A minibinder for a thioredoxin-like regulator of GroEL, mutant by mutant

The starting design was a 94-residue minibinder built from helices and strands, and it had no reliably predicted position on its target. That target was the thioredoxin-like negative regulator of GroEL from Actinomycetes, or possibly a single domain of it.

Target sequence: MTDALIASMRRAVEAAPDDVVLRLHLAELLVGAGKGDDAVTHLGVVLAADPGNGKAHSLMTRAVGGAPDHQDFDWQAAENDLRA

Starting binder sequence: SLRKIRYALRLVLILLKVVRRFIPDVKFKVRVEGEGKEEKIIVELEGEEYELSEEFFDKLAEYIRKSKISEEKRESLLDIVEIVKKKILKIMNQ

This is the structural model for those sequences.
């Protein structure tokens, strides 16, 4: 359910990429789903366009600092990224 | 451990992508050097190499302060860097 909502919201953001409210909703869903790294990417886009956005700043702190790393971190994705 | 350095690597890659959204022409590269417990992350910022460290984040912040983006964007980006820096250094020092 949450993954399907996230996928739907990603498509909506792709269709309206400058919609800050929509992108913030996606980021909030990602934080709540333990996908903080993905949320940081979207929050960076919001803050580059709207640097005074207080909700984006609050979500950034949660996205970076809140997740328990050893349960919810996707080590497969990280290892795929690390091949040097 | 290897898990910690790989997590730190992912976070630094994400941070640098965010920096590029604010400063589109920034030049950076990231690689891992060494093996096992001797692995370290090397970050190149505008042609200068650093081991991922507090010094790197100080140089990144200095670079951002000298950039031509608006003051509001600089303040926001520096705040993001500080949040991510604290997480990375905590991971690496555990």
């Amino acid at each position: 359910m949450t993954d399907a909502l996230i996928a739907s919201m990603r498509r909506a953001v792709e269709a309206a990429p400058d919609d800050v409210v929509l992108r913030l909703h996606l980021a909030e869903l990602l934080v709540g789903a333990g996908k903080g790294d993905d949320a940081v990417t979207h929050l960076g886009v919001v803050l580059a366009a709207d640097p005074g956005n207080g909700k984006a700043h609050s979500l950034m702190t949660r996205a970076v600092g809140g997740a328990p790393d050893h349960q919810d971190f996707d080590w497969q994705a990280a290892e795929n990224d690390l091949r040097a | 451990s290897l898990r910690k350095i790989r997590y730190a690597l992912r976070l630094v890659l994400i941070l640098l992508k965010v920096v590029r959204r604010f400063i589109p022409d920034v030049k950076f590269k990231v690689r891992v050097e060494g093996e096992g417990k001797e692995e370290k992350i090397i970050v190149e910022l505008e042609g200068e190499e650093y081991e991922l460290s507090e010094e790197f984040f100080d140089k990144l912040a200095e670079y951002i302060r000298k950039s031509k983006i608006s003051e509001e964007k600089r303040e926001s980006l520096l705040d993001i860097v500080e949040i991510v820096k604290k997480k990375i250094l905590k991971i690496m020092n555990q």

Every structure and binding outcome described here was computed, not measured. Each mutant was made from the incumbent, meaning the best design up to that point, and compared with it. All mutations were in the binder.

The first mutant combined R6E in helix 1 with I80Y in helix 3. Neither original residue had assignable contacts. The predicted effect was to weaken binding. The mutant could not be placed reliably either, so the structure offered no explanation, and the starting design remained the incumbent.

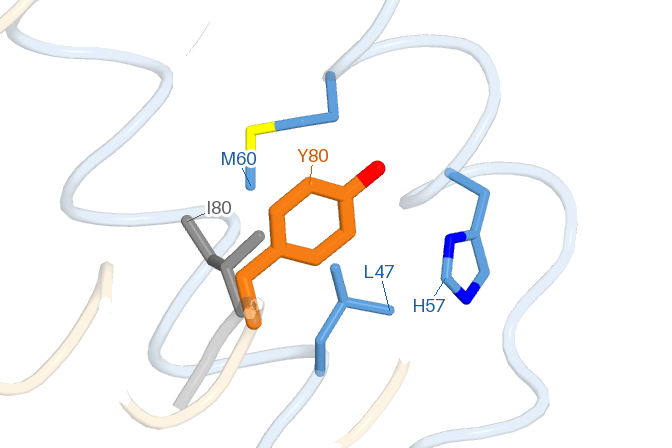
I80Y is shown near target L47, H57 and M60, with the old binder laid onto the new pose, the old side chain gray, the new one orange and target residues blue. Dashes in these pictures mark polar contacts in a single prediction; some don't hold up in repeat predictions, and the text doesn't count them.

E72Y/I83L altered two residues of helix 3, again with no known partners. Relative to the incumbent, it seemed to disfavor complex formation in the prediction. The binding mode stayed uncertain, leaving no contacts to interpret, and neither mutation was kept.

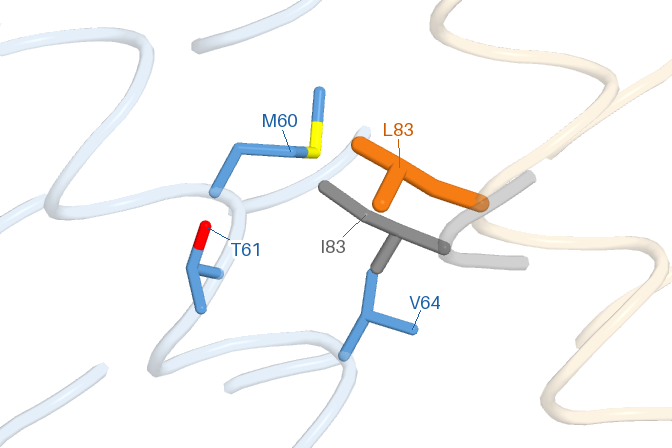
I83L is shown beside target M60, T61 and V64.

I14R/I83F replaced one isoleucine in helix 1 and another in helix 3, neither with defined contacts. With this pair in place, the binder was predicted to bind better, and it became the incumbent. It also took up a well-defined position. R14 formed a salt bridge with target D37, lay against target G36, V40 and V64, and hydrogen-bonded to the backbone of target A63 and V64. F83 rested on target T61. Arginine can make polar bonds that isoleucine cannot and may have anchored helix 1, although the contributions of the two mutations were not separated.

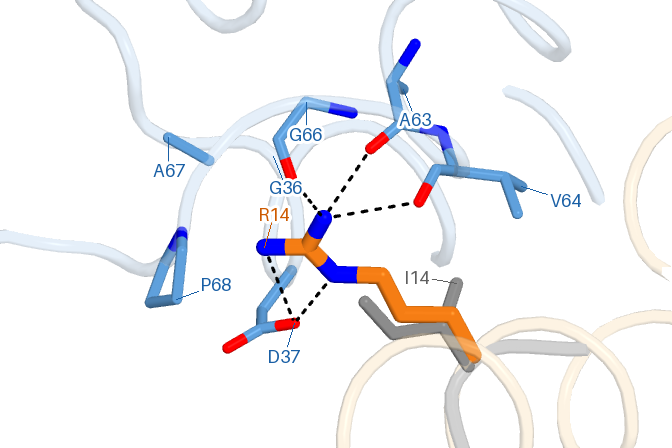
I14R is shown among target G36, D37, A63 and V64, with the old binder laid onto the new pose.

R14A removed the side chain that reached target D37, A63 and V64, while leaving binder F83 in place. The modelled binder held the target far less firmly, and the incumbent kept R14. The alanine mutant had no dependable pose. This single mutation showed that the arginine mattered, probably because a methyl group could supply neither its charge pairing nor its hydrogen bonds.

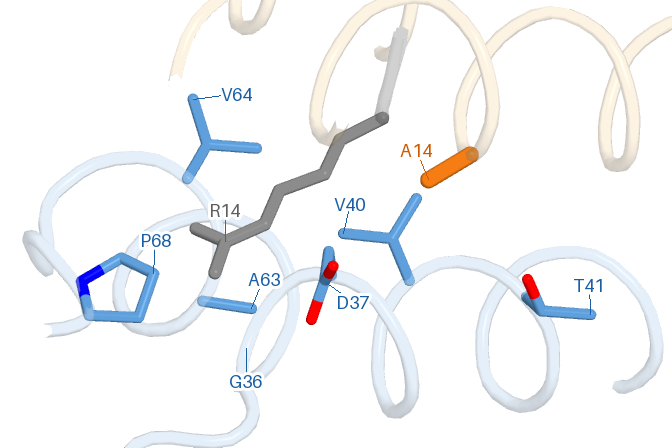
R14A is shown with target G36, D37, V40, A63 and V64.

L13F/K17L changed helix 1, where L13 had touched target W75 and K17 had lain on target V40 while hydrogen-bonding to target T41. Predicted binding went down, and the pair was dropped. F13 spread across target F73, W75, A78, E79 and L82, and L17 turned toward target L82. Contacts appeared elsewhere, including binder F22 with target A48, while others disappeared, including binder R6 with target W75. The broader packing of the phenylalanine apparently did not offset the rearrangement or the lost hydrogen bond.

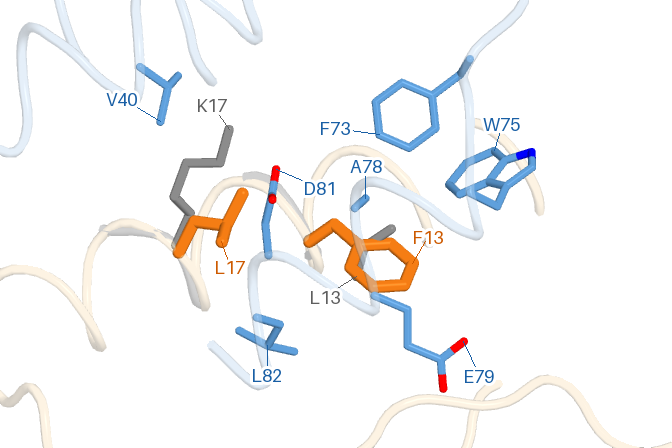
L13F/K17L is shown with target V40, F73, W75, A78, E79 and L82.

R10L/E72K replaced R10, which had paired with target D37 and touched target F73, and E72, which had met target P51 and hydrogen-bonded to the backbone of target G52. The computed outlook for binding was positive, and this mutant became the incumbent. L10 nestled against target P68, F73 and W75, while K72 kept only the contact with target P51. Leucine may have suited that cluster of rings, or lysine may have suited the generally acidic target better than glutamate had. The paired change could not distinguish these explanations.

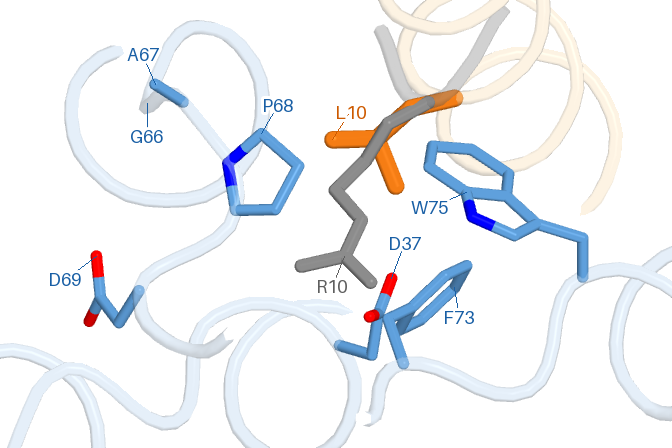
R10L is shown near target D37, P68, F73 and W75.

V84F enlarged a helix 3 residue that had only grazed target V64. Its predicted effect was to weaken binding greatly, and the valine stayed. F84 reached target V40 and V64, but the binder shifted. Binder R14 left target V40, binder L11 left target G65, and binder V18 moved from target M60 to V40. In this background, the ring seemed to fit only by displacing helix 1.

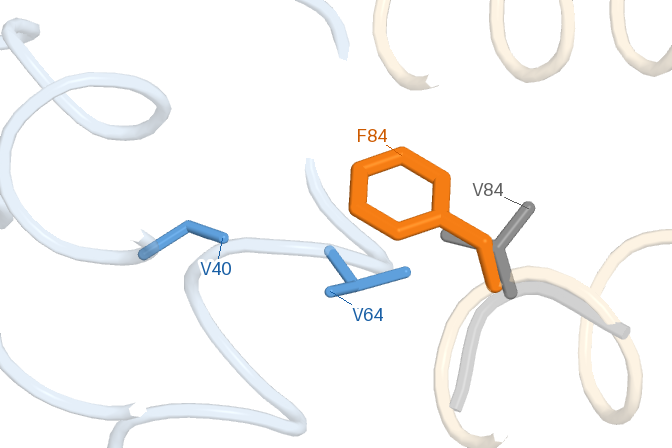
V84F is shown beside target V40 and V64, with the old binder laid onto the new pose.

L10R/R21D/F83I combined two reversions with a charge reversal. L10 had touched target P68, F73 and W75, R21 in helix 1 had stretched over target G44, V45 and A48, and F83 had met target T61 and G65. The combination was predicted to favor complex formation and became the incumbent, now differing from the start by I14R/R21D/E72K. R10 regained its salt bridge to target D37, D21 sat on target G44, and I83 contacted target T61 and V64. Binder R14 also gained a hydrogen bond to target T41. Smaller side chains at 21 and 83 may have let the helices settle more comfortably, but no one mutation could be credited.

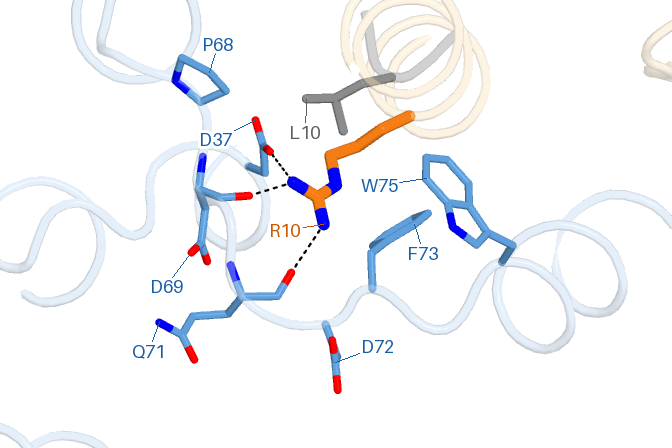
L10R is shown with target D37, P68, D69, F73 and W75.

K72F/I83N changed helix 3, where K72 had rested on target P51 and I83 on target T61 and V64. With these mutations in place, the binder was expected to bind far worse, and both were discarded. It could no longer be positioned with confidence. A polar asparagine was probably a poor partner for target V64, though the ring at 72 may have shared the blame.

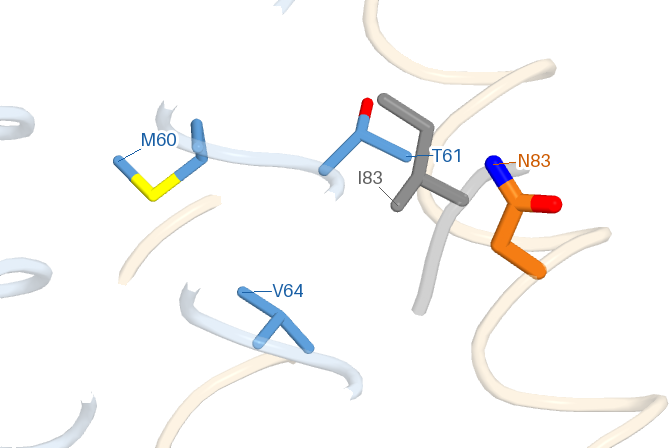
I83N is shown next to target M60, T61 and V64.

In Y7K/K17E, both in helix 1, the old tyrosine had hydrogen-bonded to the backbone of target G66 and leaned on target P68, and the old lysine had touched target T41. The modelled binder held the target about as firmly as before, so the incumbent was unchanged. K7 found no stable partner and E17 only brushed target T41. The pose shifted, and binder L16 and R20 lost contacts with target L82. The contacts did not explain why these losses cost so little.

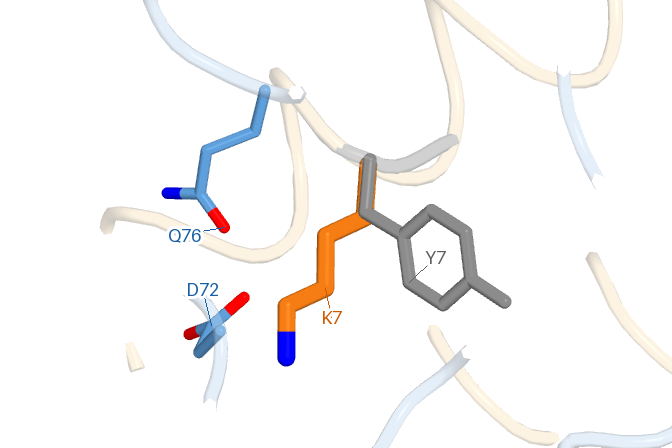
Y7K is shown with target D72 and Q76, with the old binder laid onto the new pose.

F28Y/I83W added a hydroxyl to a strand 1 residue that had touched target L82, and enlarged the isoleucine lying on target T61 and V64. Predicted binding fell steeply, and the incumbent stood. The mutant had no trustworthy binding mode. Tryptophan may have been too bulky for a site that had accepted isoleucine and phenylalanine, but an effect of Y28 could not be excluded.

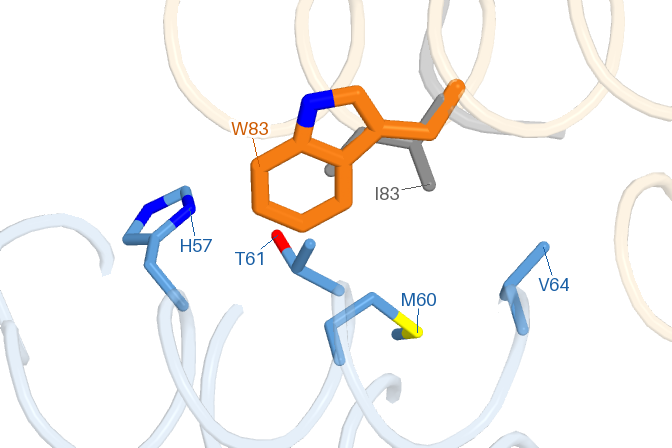
I83W is shown near target H57, M60, T61 and V64, with the mutant laid onto the earlier design's pose.

R6V/K72Y removed two positive charges, from R6 on target W75 and K72 on target P51. The computed binding outlook was negative, and the pair was not carried forward. V6 and Y72 kept the same partners, and binder L13 gained a contact with target F73, so packing did not account for the decline. Weaker attraction to the acidic target was one possible cause.

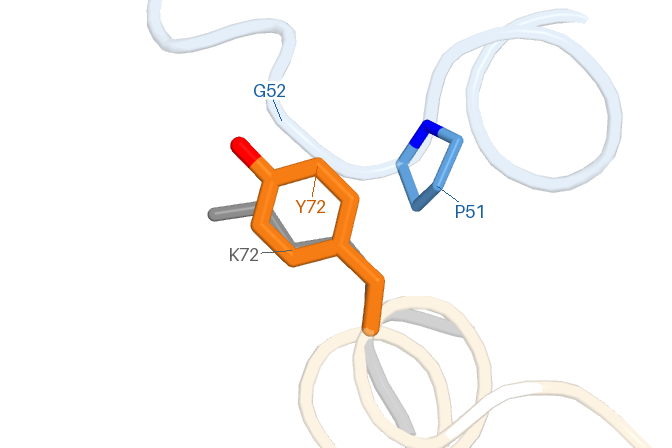
K72Y is shown beside target P51 and G52.

K17L/K87A replaced a helix 1 lysine that had lain on target T41 and a helix 3 lysine that had lain on target V64. The modelled effect was weaker binding, and both lysines were retained. L17 turned to target D81, A87 scarcely reached target V64, and binder R20 lost its hydrogen bond to the backbone of target L82. The shorter reach at 87, the missing bond and the lower positive charge could each have contributed.

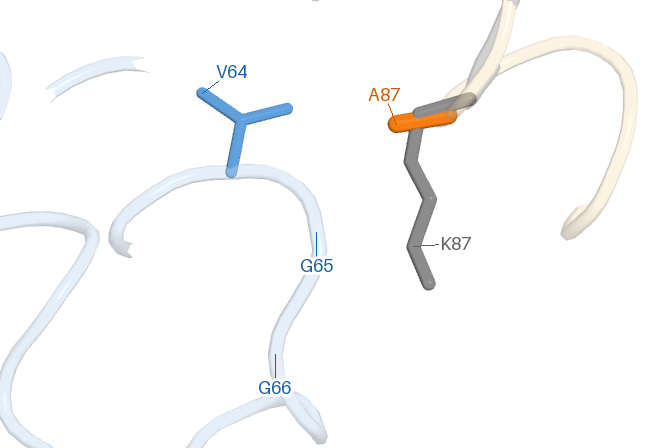
K87A is shown with target V64, G65 and G66.

D21I/D79E changed two aspartates. D21 had sat on target G44, and D79 in helix 3 had touched and hydrogen-bonded to target H57. Relative to the incumbent, the pair was predicted to disfavor complex formation strongly, and it was rejected. I21 covered target T41, G44 and V45, while E79 stayed against target H57 without the hydrogen bond. Binder R14 lost its bond to target T41, binder V18 left target G44, and binder I80 left target L47. The branched isoleucine may have crowded its neighbors off the target helix, although the longer side chain at 79 could also have disturbed the fit.

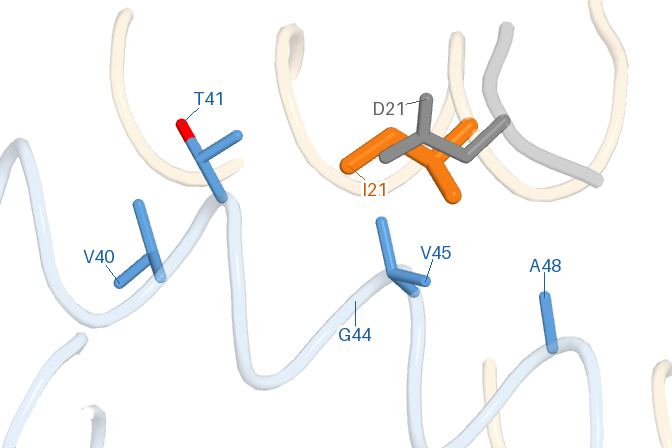
D21I is shown among target T41, G44, V45 and A48.

V84F was then made in the incumbent carrying R10, D21 and I83, where the valine lay against target V64. With this mutation in place, the binder was predicted to bind better, and it became the incumbent. F84 packed against target V40, M60 and V64. Binder L13 gained a contact with target W75 and binder D21 a hydrogen bond to the backbone of target V45, while binder D79 parted from target H57. The ring appeared to fill a hydrophobic patch that valine only partly reached. The same mutation had fared far worse alongside L10, R21 and F83, so its value depended on the background. Perhaps adjacent phenylalanines at 83 and 84 had been too crowded.

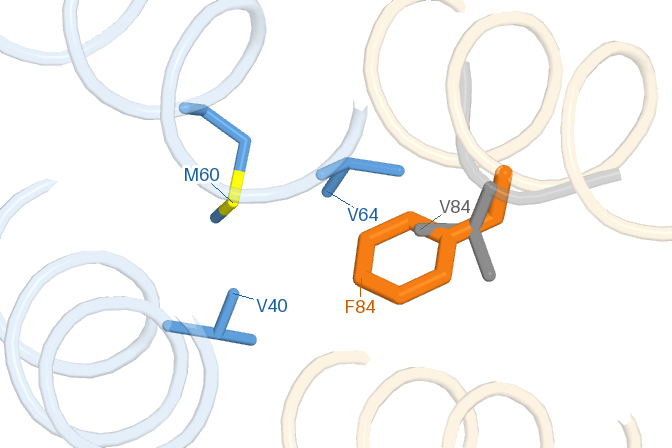
V84F is shown with target V40, M60 and V64.

R14E reversed the charge of the arginine, which by now formed a salt bridge with target D38, hydrogen-bonded to the backbone of target D37, and lay on target D37 and F73. The modelled binder held the target less firmly, and R14 stayed. The mutant adopted a different pose, with E14 touching target P51 and hydrogen-bonding to target H57 and the backbone of target G52. Repulsion from target D37 and D38 probably drove the glutamate away from the original site.

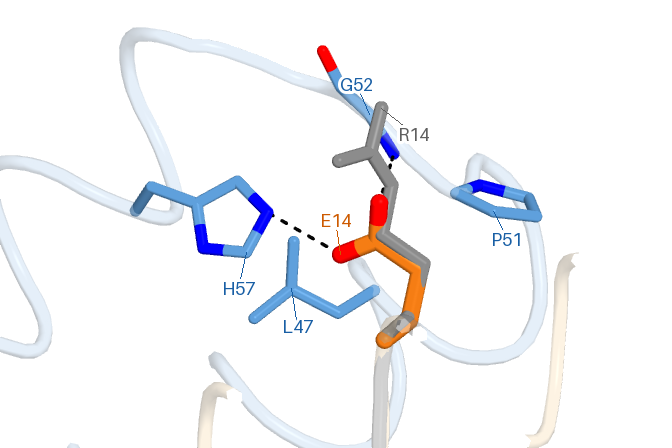
R14E is shown near target L47, P51, G52 and H57, with the old binder laid onto the new pose.

The best design of the series was therefore I14R/R21D/E72K/V84F. It was predicted to bind far better than the starting design, through a confidently modelled interface formed by helices 1 and 3.

Final binder sequence: SLRKIRYALRLVLRLLKVVRDFIPDVKFKVRVEGEGKEEKIIVELEGEEYELSEEFFDKLAEYIRKSKISEKKRESLLDIVEIFKKKILKIMNQ

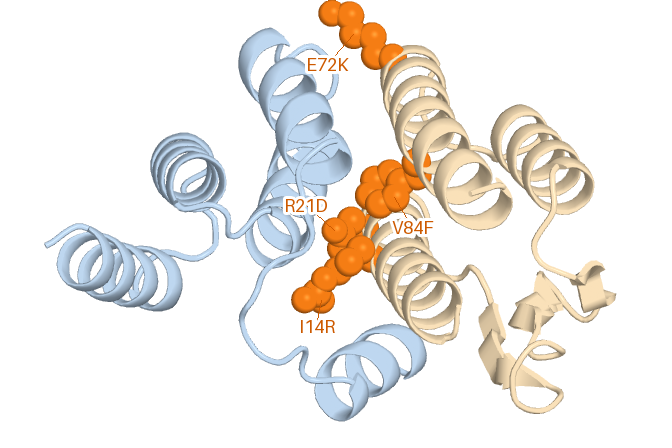
The whole final complex is shown with the target pale blue, the binder pale orange and the side chains that differ from the start as orange spheres.

Taken together, the predictions favored a binder that met the target's acidic patch with positive charge and its hydrophobic surfaces with side chains of matching size. On helix 1, arginine at 14, facing target D37 and D38, had the clearest support, since both alanine and glutamate fared worse as single mutations. Binder R10 also paired with target D37, although leucine was accommodated there. Binder R6, L9 and L13 covered target W75, binder L16 and R20 met target L82, and the short D21 sat against target G44 and V45, with binder F22 on target L47 and A48. On helix 3, the preferred arrangement was a hydrophobic group of I80, I83 and F84 over target V40, L47, M60, T61 and V64. It was flanked by binder K72, K73 and S76 at target P51, and by binder K87 at target V64 and G65.

The predictions argued against removing or reversing the charge at binder position 14, and against phenylalanine at 84 in the background of L10, R21 and F83. They also disfavored mutants with an aromatic residue at 72, asparagine or tryptophan at 83, leucine at 17 or isoleucine at 21, though each of those was tested only alongside another mutation.